# Design review: a minibinder against a DUF3467 domain-containing protein

The binder covered an exposed β-strand edge on its target, a DUF3467 domain-containing protein from Alphaproteobacteria. Small and aliphatic residues lined this edge, with a charged patch at one end and a largely polar, histidine-bearing strand near the other. All structures and binding outcomes described here were computed predictions, and none was measured experimentally.

Target sequence: MSEQDQPTNTPEGVTIVIDPDCRDVFVDGVIGATVRDGIVRLNLVNIRPSLDGSDQEHAVVSRLILSRSAVRNLHNALGQVMGRLTRDGDRARPPEAGPSAGNA

Starting binder, 93 residues: MKGLLIIISEDDSDDAVILFIDFELFGASPSGIDYVDESAEQFRRSLDGRRATVTMKDLDTGEEEVETMDRDQLREFFRELREFLERLRRERR

Predicted complex (target, then binder):
């Protein structure tokens, strides 16, 4: 009977707040990880030119510190993204548009 | 060869140090090789008298080698790993 006057958390979904310190980090890859006492640390790298311009350097630009459940969530999310990237890449490749399929 | 995965674990625990040596990412860059050296030193220092299980997996073939190493053997392993990576760098030139 009571009207829903409260702010909606569930089921209208979770409120997402962007931390004012949130910043974009460009990442080229992961160079290492440690697991210790159920905590995972990932070292994310950016590849950029060296100061003298003769080389590339690998800079650790972020370290993610994750619980086990966070690793599982991240793994699942990245798996979904990889699935889309693979399908989009396949879509960009022309299908086998050769003659009719009567050959093989 | 695409890359090499190295997993160094402690005492049958979930604890591990994992190195992702992706040859596209590491390339011929000396800084990539330097990072491998820093990881080796950091891990070796933390081992403190225990033995580690070292798994080395060739990502092209899927072949694995597993060894048990103490602190001195790990130091030698990472030294040899650096020489191997430097040889690959020269071959890619």
């Amino acid at each position: 009977m009571s009207e829903q006057d409260q702010p909606t958390n569930t089921p209208e979904g979770v409120t997402i707040v962007i931390d004012p310190d949130c910043r974009d980090v460009f990442v080229d890859g992961v160079i290492g990880a440690t697991v210790r006492d159920g905590i995972v640390r990932l070292n994310l790298v950016n590849i950029r030119p060296s100061l003298d311009g003769s080389d590339q350097e690998h800079a650790v630009v972020s370290r993610l510190i994750l619980s086990r459940s966070a690793v599982r969530n991240l793994h699942n999310a990245l798996g979904q993204v990889m699935g889309r990237l693979t399908r989009d890449g396949d879509r960009a490749r022309p299908p086998e548009a050769g003659p009719s399929a009567g050959n093989a | 060869m695409k890359g090499l995965l190295i997993i160094i674990s402690e005492d049958d625990s979930d604890d591990a140090v994992i190195l992702f040596i992706d040859f596209e990412l590491f390339g011929a860059s000396p800084s990539g090789i330097d990072y491998v050296d820093e990881s080796a030193e950091q891990f070796r220092r933390s081992l403190d008298g225990r033995r580690a299980t070292v798994t080395m997996k060739d990502l092209d073939t899927g072949e694995e080698e597993v060894e048990t190493m103490d602190r001195d053997q790990l130091r030698e392993f990472f030294r040899e790993l650096r020489e191997f990576l430097e040889r690959l760098r020269r071959e890619r030139r």

In the starting model, Ala16, Ile18 and Phe20 on the binder's second strand formed backbone hydrogen bonds with target Val35, Ala33 and Ile31, respectively. The acidic loop before this strand met target Arg36, Asp37 and Arg68. The following loop and the first helix lay over target Ile31, Asn43, Ile47 and the stretch from Gln56 to His58. Each mutant was made from, and compared with, the current lead, meaning the best design up to that point.

## The paired strand and the neighbouring helix

The first mutant combined p.Glu10Met, p.Phe20Tyr and p.Tyr35Ile, and ranked far lower than the start. Binder Phe20 had rested along target Val30 to Ala33, while binder Tyr35 had covered target Ile31 and hydrogen-bonded to Asn43. Binder Glu10, on the first strand, had no consistent partner. The mutant could not be placed reliably, perhaps because one ring gained a hydroxyl in nonpolar surroundings while the other was removed.

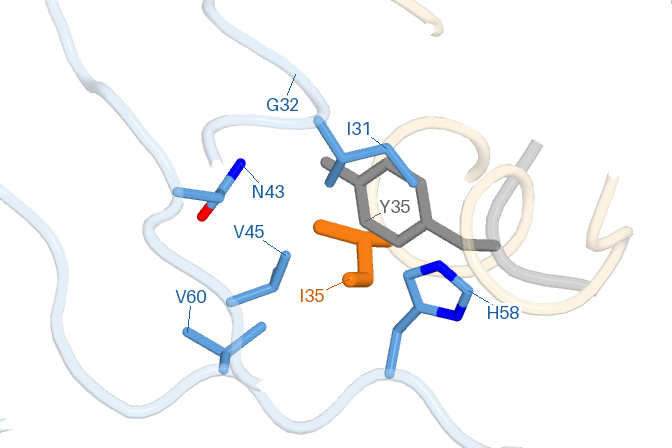
The p.Tyr35Ile swap, with the old side chain in gray, the new one in orange, and target residues including Ile31, Gly32 and Asn43 in blue. The close-ups each come from a single predicted structure, whose polar contacts are dashed; a bond that most other predictions lack is treated as absent in the text.

Together, p.Ala16Ile, p.Leu25Thr and p.Phe26Trp were predicted to be severely damaging. In the binder's loop, Leu25 had touched target Ile47 and bonded through its backbone to His58, and Phe26 had leaned on target Ile31. No dependable complex emerged. Reshaping this hydrophobic pair, or crowding the paired strand at binder position 16, may have spoiled the fit.

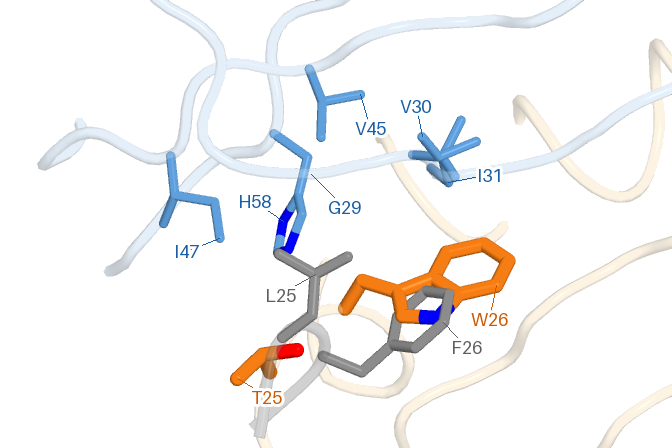
The p.Phe26Trp and p.Leu25Thr swaps beside target Ile31, Ile47 and His58.

With p.Ala16Glu and p.Phe20Asn, the modelled interaction got much weaker. Both binder positions had paired with the target strand, and the binding mode now became uncertain. Backbone bonds do not require a particular side chain, so the likelier cost lay in bringing polar groups against a mostly nonpolar edge.

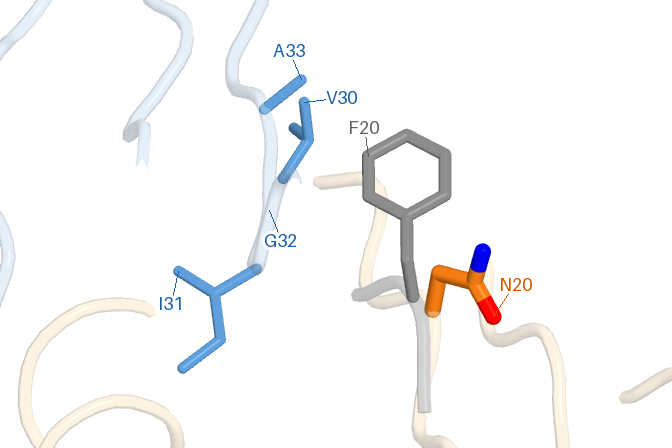
The p.Phe20Asn swap with target Val30, Ile31, Gly32 and Ala33.

The mutant carrying p.Ala16Gln, p.Leu25Gly and p.Phe26Ile ranked lower. It enlarged the strand residue opposite target Val35, removed the side chain that had met target Ile47 and replaced the ring on target Ile31. Glycine may also have loosened the loop, but the placement was too doubtful to reveal new contacts.

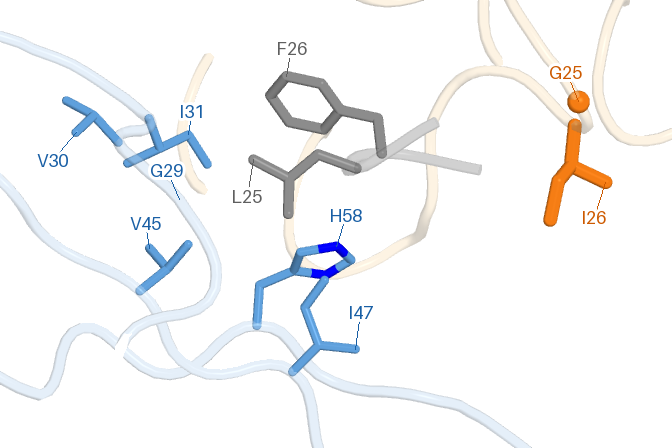
The p.Phe26Ile and p.Leu25Gly swaps, superimposed on the earlier design's pose, near target Ile31, Ile47 and His58.

Combining p.Phe20Tyr, p.Ser29Gln and p.Ser31Gln was expected to give a far weaker binder. Binder Ser29 had hydrogen-bonded to the backbone of target Gln56, and binder Ser31 to target His58. No convincing arrangement remained. Glutamine may have been too long for these close bonds, although the tyrosine at binder position 20 was an equally plausible cause.

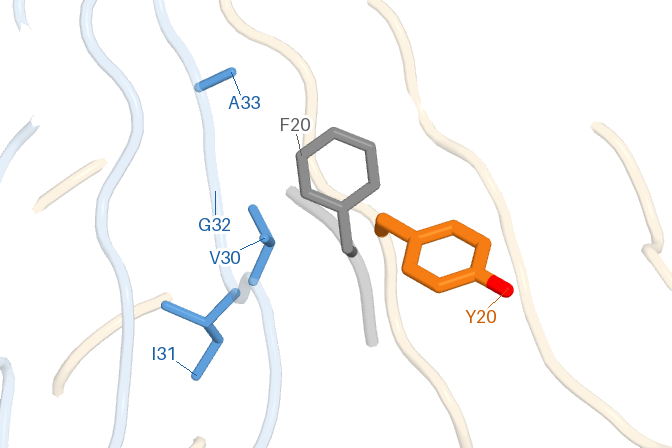
The p.Phe20Tyr swap alongside the target strand from Val30 to Ala33.

## The acidic loop and the strand it leads into

The pair p.Asp14Glu and p.Pro30Arg was predicted to be tolerated, ranking about level with the start, and was not kept. Binder Glu14 preserved the salt bridge to target Arg68, suggesting that either acid could reach it. On the first helix, binder Arg30 only grazed target Asp55, as proline had. Binder Ser31 lost a hydrogen bond to target His58 without evident cost.

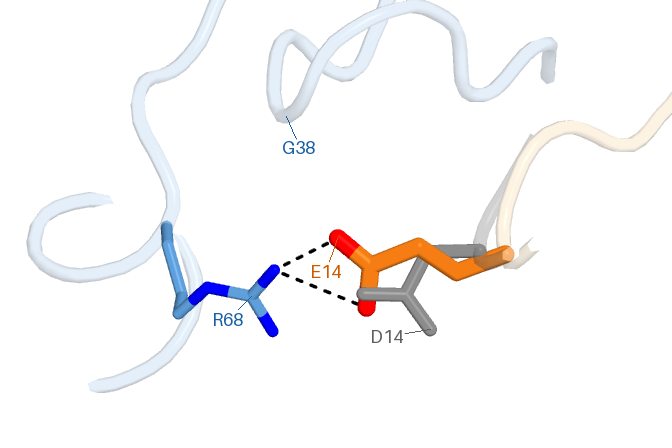
The p.Asp14Glu swap with target Gly38 and Arg68.

A mutant with p.Asp14Val, p.Phe20Leu and p.Phe26Tyr ranked far lower. Valine could not replace the charge that had paired with target Arg68, leucine lacked the flat face that had covered the target strand, and tyrosine added a hydroxyl to a ring formerly against target Ile31. Without a trustworthy complex, these possible costs could not be separated.

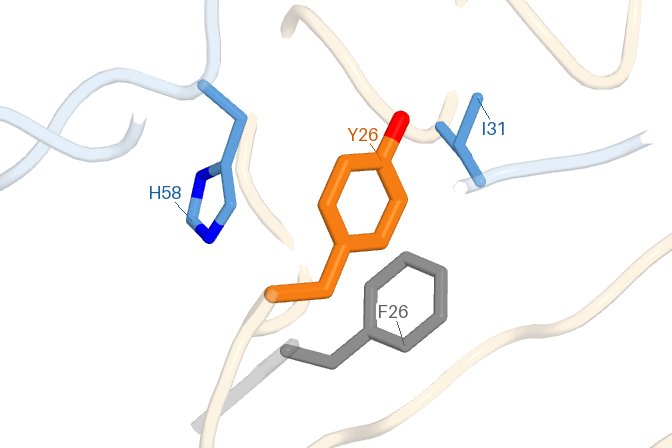
The p.Phe26Tyr swap near target Ile31 and His58.

The swaps p.Glu10Asp, p.Ala16Leu and p.Phe20Val were predicted to be highly damaging. The binder again had no well-defined position. Since its Glu10 had made no lasting contact, suspicion fell on the paired strand, where leucine added bulk opposite target Val35 and valine offered less surface to target Val30 through Ala33.

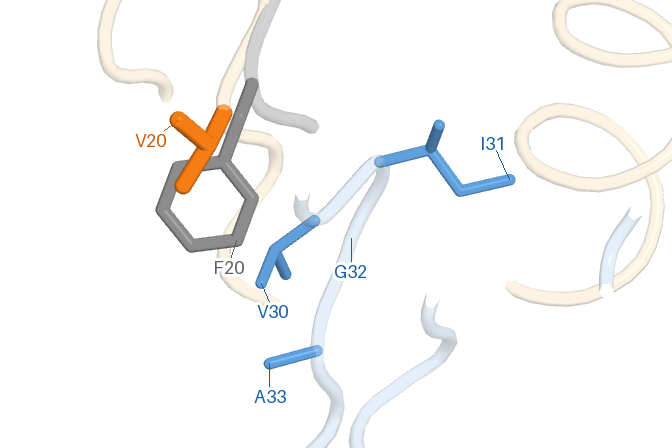
The p.Phe20Val swap beside target Val30, Ile31, Gly32 and Ala33.

After p.Asp15Leu and p.Ile18Ala, the modelled interaction became far weaker. Binder Asp15 had lain against target Val35 and Arg36 and hydrogen-bonded to the backbone of Asp37, despite the nearby like charge. Leucine removed that repulsion along with the side chain's ability to hydrogen-bond, while alanine may have destabilized the strand opposite target Ala33. The new contacts could not be read reliably.

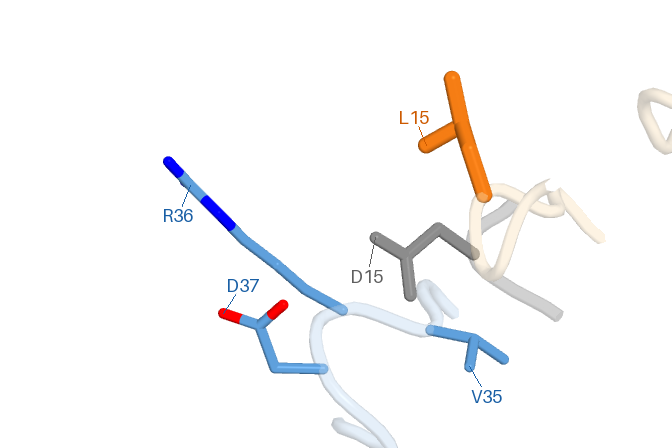
The p.Asp15Leu swap with target Val35, Arg36 and Asp37.

## Around target Ile31, Arg36 and His58

The mutant p.Leu19Phe, p.Ala28Val and p.Phe78Ile ranked higher and became the current lead. Binder Phe19 brushed target Ile31 and Gly32, where leucine had brushed only Ile31. Neither binder position 28, in the loop, nor 78, in the second helix, engaged the target steadily. Binder Tyr35 settled against target Asn43, while binder Asp15, Leu25 and Phe26 lost their packing with target Val35, Ile47 and Ile31, respectively. These mixed changes did not explain the gain.

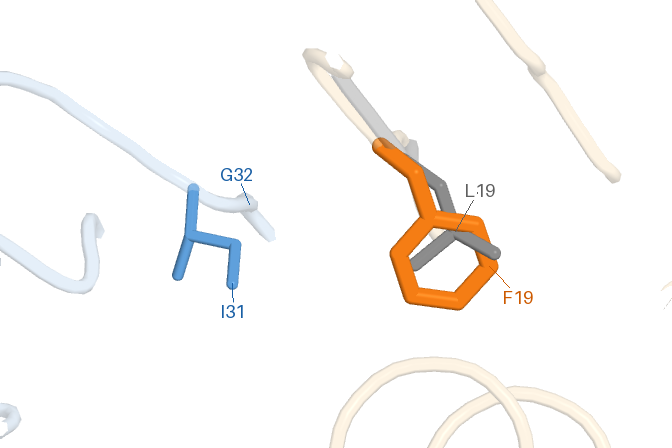
The p.Leu19Phe swap next to target Ile31 and Gly32.

Adding p.Asp15Glu, p.Ser31Arg and p.Ser46Asp was predicted to be damaging. Binder Glu15 and the first-helix Asp46 each gained a salt bridge to target Arg36, but binder Arg31 lost the serine's hydrogen bond to the backbone of target His58. Exposed ion pairs often contribute little, and here they may not have repaid the loss of a short, well-aligned bond.

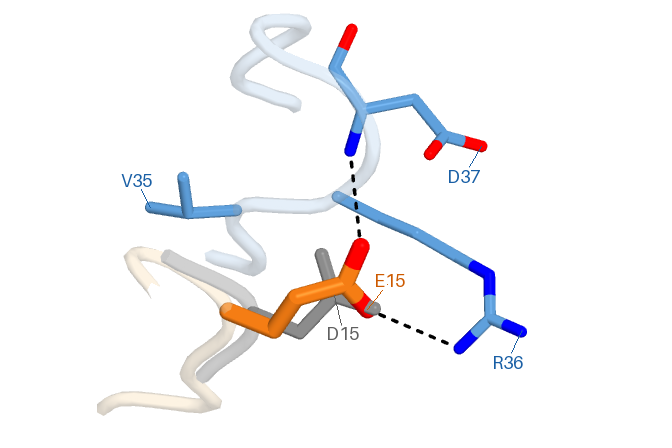
The p.Asp15Glu swap beside target Val35, Arg36 and Asp37.

With p.Asp14Glu, p.Leu25Lys and p.Gly32Leu, the modelled interaction got stronger, and all three swaps were carried forward. Binder Leu32 nestled against target Ile31 and His58, which glycine had scarcely reached. Binder Glu14 kept the bridge to target Arg68, Lys25 gave up the leucine's faint contacts, and Phe26 drew away from target Gly29 and His58. Filling the space under the helix seemed the likeliest benefit, though no mutant isolated it.

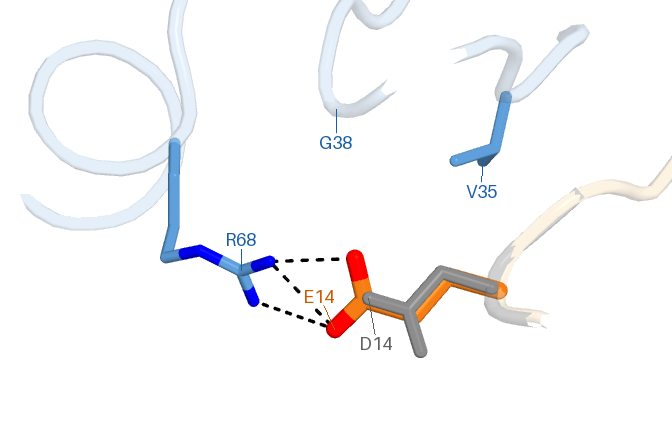
The p.Asp14Glu swap among target Val35, Gly38 and Arg68.

The combination of p.Glu10Gln, p.Pro30Glu and p.Lys57Glu ranked about the same, leaving the current lead in place. Binder positions 10 and 57, on the first and third strands, had no regular target partner before or after. Binder Glu30 only skimmed target Asp55, probably too lightly for repulsion to matter. A new backbone hydrogen bond from binder Phe26 to target His58 brought no net gain.

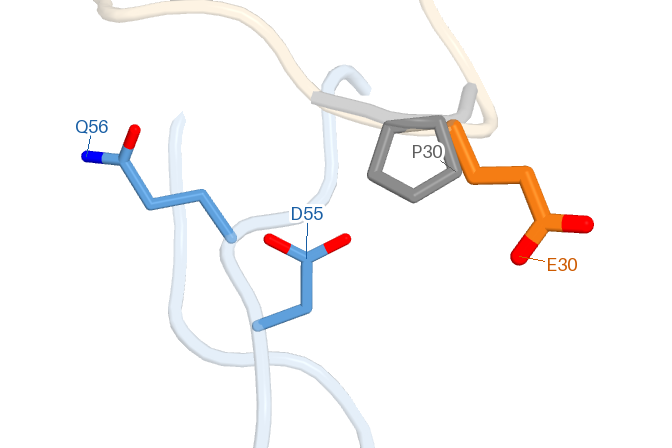
The p.Pro30Glu swap near target Asp55 and Gln56.

The mutant bearing p.Ala16Trp, p.Tyr35Ser and p.Ser46Asp was expected to be a much weaker binder. Binder Trp16 kept its strand pairing and added contact with target Ala33 and Val35, so a large residue could fit there, and binder Asp46 hardly reached target Arg36. Binder Ser35, however, lost the tyrosine's coverage of target Ile31, Gly32 and Asn43 and its hydrogen bond to Asn43. That loss probably dominated.

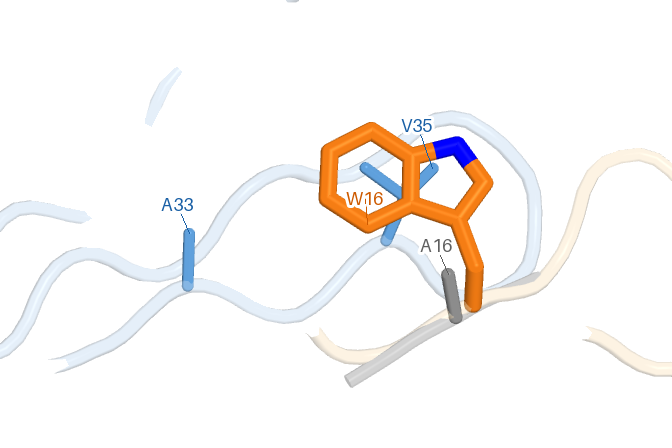
The p.Ala16Trp swap with target Ala33 and Val35.

Introducing p.Phe26Arg, p.Ser31Asn and p.Leu32Thr made the modelled interaction weaker. Binder Phe26 had rested on target Asp28 and Ile47, whereas arginine made only glancing contacts. Binder Asn31 retained the bond to the backbone of target His58, and binder Thr32 stayed on target Ile31 while hydrogen-bonding to His58. The polar replacements apparently did not make up for the lost hydrophobic surface.

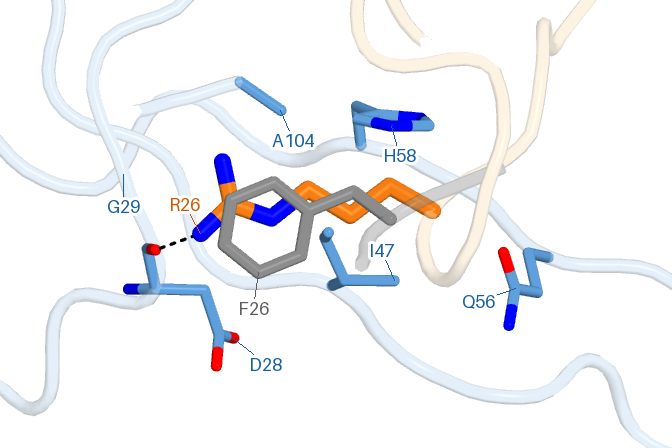
The p.Phe26Arg swap with target residues including Asp28, Ile47, Gln56 and His58.

## The interface rim and the helix face

The pair p.Ile21Leu and p.Pro30Lys was predicted to be advantageous and passed into the current lead. On the second strand, binder Leu21 just reached target Ile31, which isoleucine had not, and the backbone of binder Phe26 gained a hydrogen bond to target His58. Binder Lys30 remained marginal to target Asp55. Charge attraction was a doubtful explanation, because both arginine and glutamate there had appeared in neutral mutants. The Phe26 bond had also arisen before without a gain, so the cause stayed unclear.

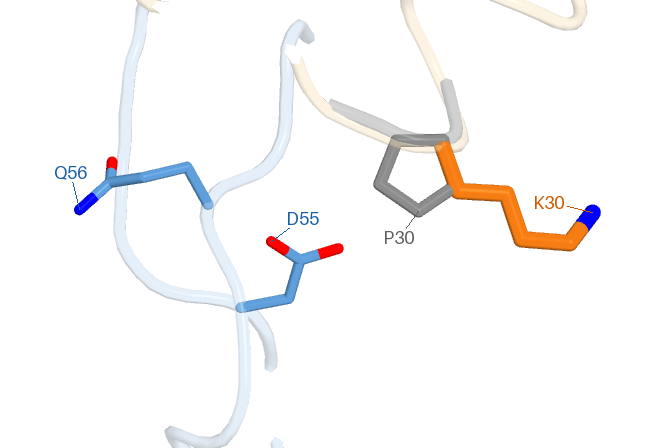
The p.Pro30Lys swap beside target Asp55 and Gln56.

A mutant combining p.Leu21Val, p.Ser29Ala and p.Tyr35Glu ranked far lower. Binder Val21 no longer reached target Ile31, and binder Ala29 touched target His58 without the serine's hydrogen bond. Binder Glu35 kept only a faint contact with target Asn43, in place of the ring's packing and hydrogen bond. This matched the earlier losses of Tyr35, although each had come with other swaps.

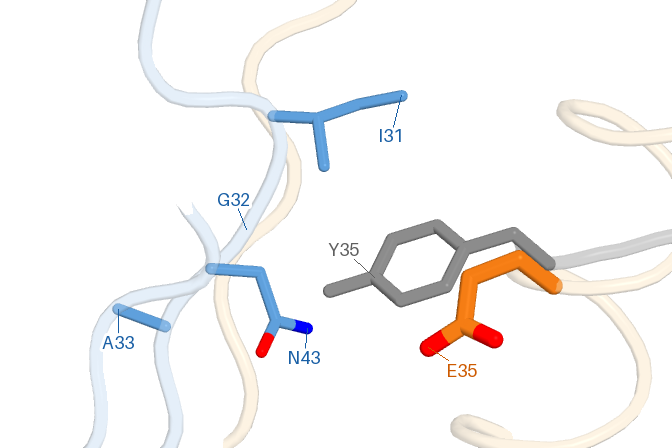
The p.Tyr35Glu swap with target Ile31, Gly32, Ala33 and Asn43.

The swaps p.Phe19Arg and p.Lys25Ala were expected to yield a weaker binder. Binder Arg19 traded light contact with target Ile31 and Gly32 for a hydrogen bond to the backbone of Ala33, and binder Ala25 lost a slight touch on target Asp28. Binder Val17 came off target Thr34, while binder Asp15 and Ile18 gained packing. Holding a charge beside the nonpolar edge may have cost more than the new bond returned.

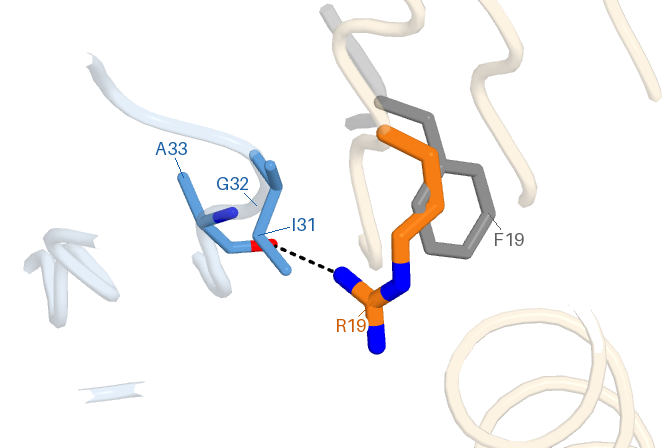
The p.Phe19Arg swap next to target Ile31, Gly32 and Ala33.

The mutant with p.Glu10Gln and p.Glu80Arg was predicted to be tolerated, with no appreciable change in rank, and was not adopted. Neither binder position, on the first strand and second helix respectively, held a target contact before or after, which probably explained their indifference to charge.

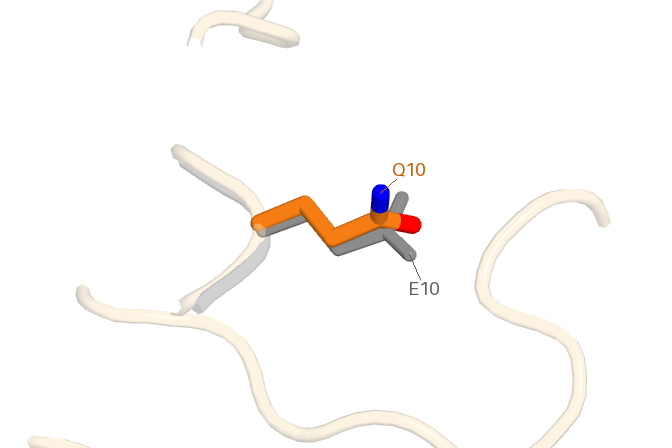
The p.Glu10Gln swap, with no target residue near enough to be drawn.

## The whole interface

The best design overall carried p.Asp14Glu, p.Leu19Phe, p.Ile21Leu, p.Leu25Lys, p.Ala28Val, p.Pro30Lys, p.Gly32Leu and p.Phe78Ile. It ranked far higher than the start, and its confidently modelled interface also included a salt bridge from binder Arg89 to target Asp55.

Final sequence: MKGLLIIISEDDSEDAVIFFLDFEKFGVSKSLIDYVDESAEQFRRSLDGRRATVTMKDLDTGEEEVETMDRDQLREFIRELREFLERLRRERR

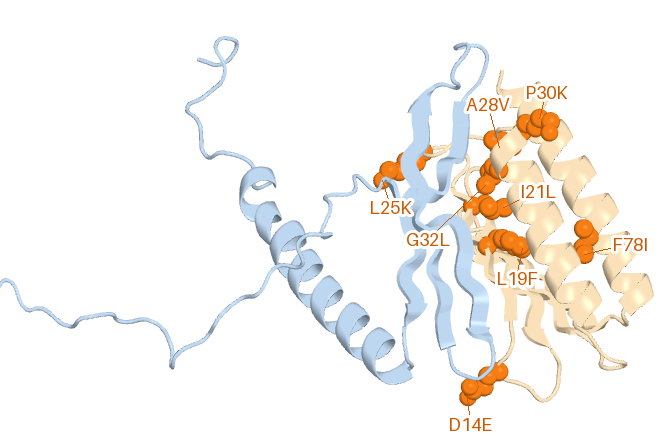
The whole final complex, with the target in pale blue, the binder in pale orange and the side chains that differ from the start as orange spheres.

The predictions favored a binder strand paired through positions 16, 18 and 20 with target Val35, Ala33 and Ile31, with hydrophobic cover around target Ile31. Binder Phe20 supplied a flat nonpolar ring, Leu32 spanned target Ile31 and His58, and Tyr35 combined a ring with a hydrogen bond to target Asn43. Every mutant that replaced Phe20 or Tyr35 ranked far lower, though neither was changed alone. Alanine remained the safest choice at binder position 16, even though a larger residue could be accommodated.

Around that centre, the models favored binder Phe26 against target Ile47, small hydrogen-bonding serines at binder positions 29 and 31 beside target His58, an acid at binder position 14 for target Arg68, and binder Asp15 at the backbone of target Asp37. Binder positions 10, 30, 57 and 80 accepted changes of charge. The predictions argued against shrinking the central aromatic residues, replacing hydrophobic cover with polar groups, and trading close hydrogen bonds for extra salt bridges at the rim.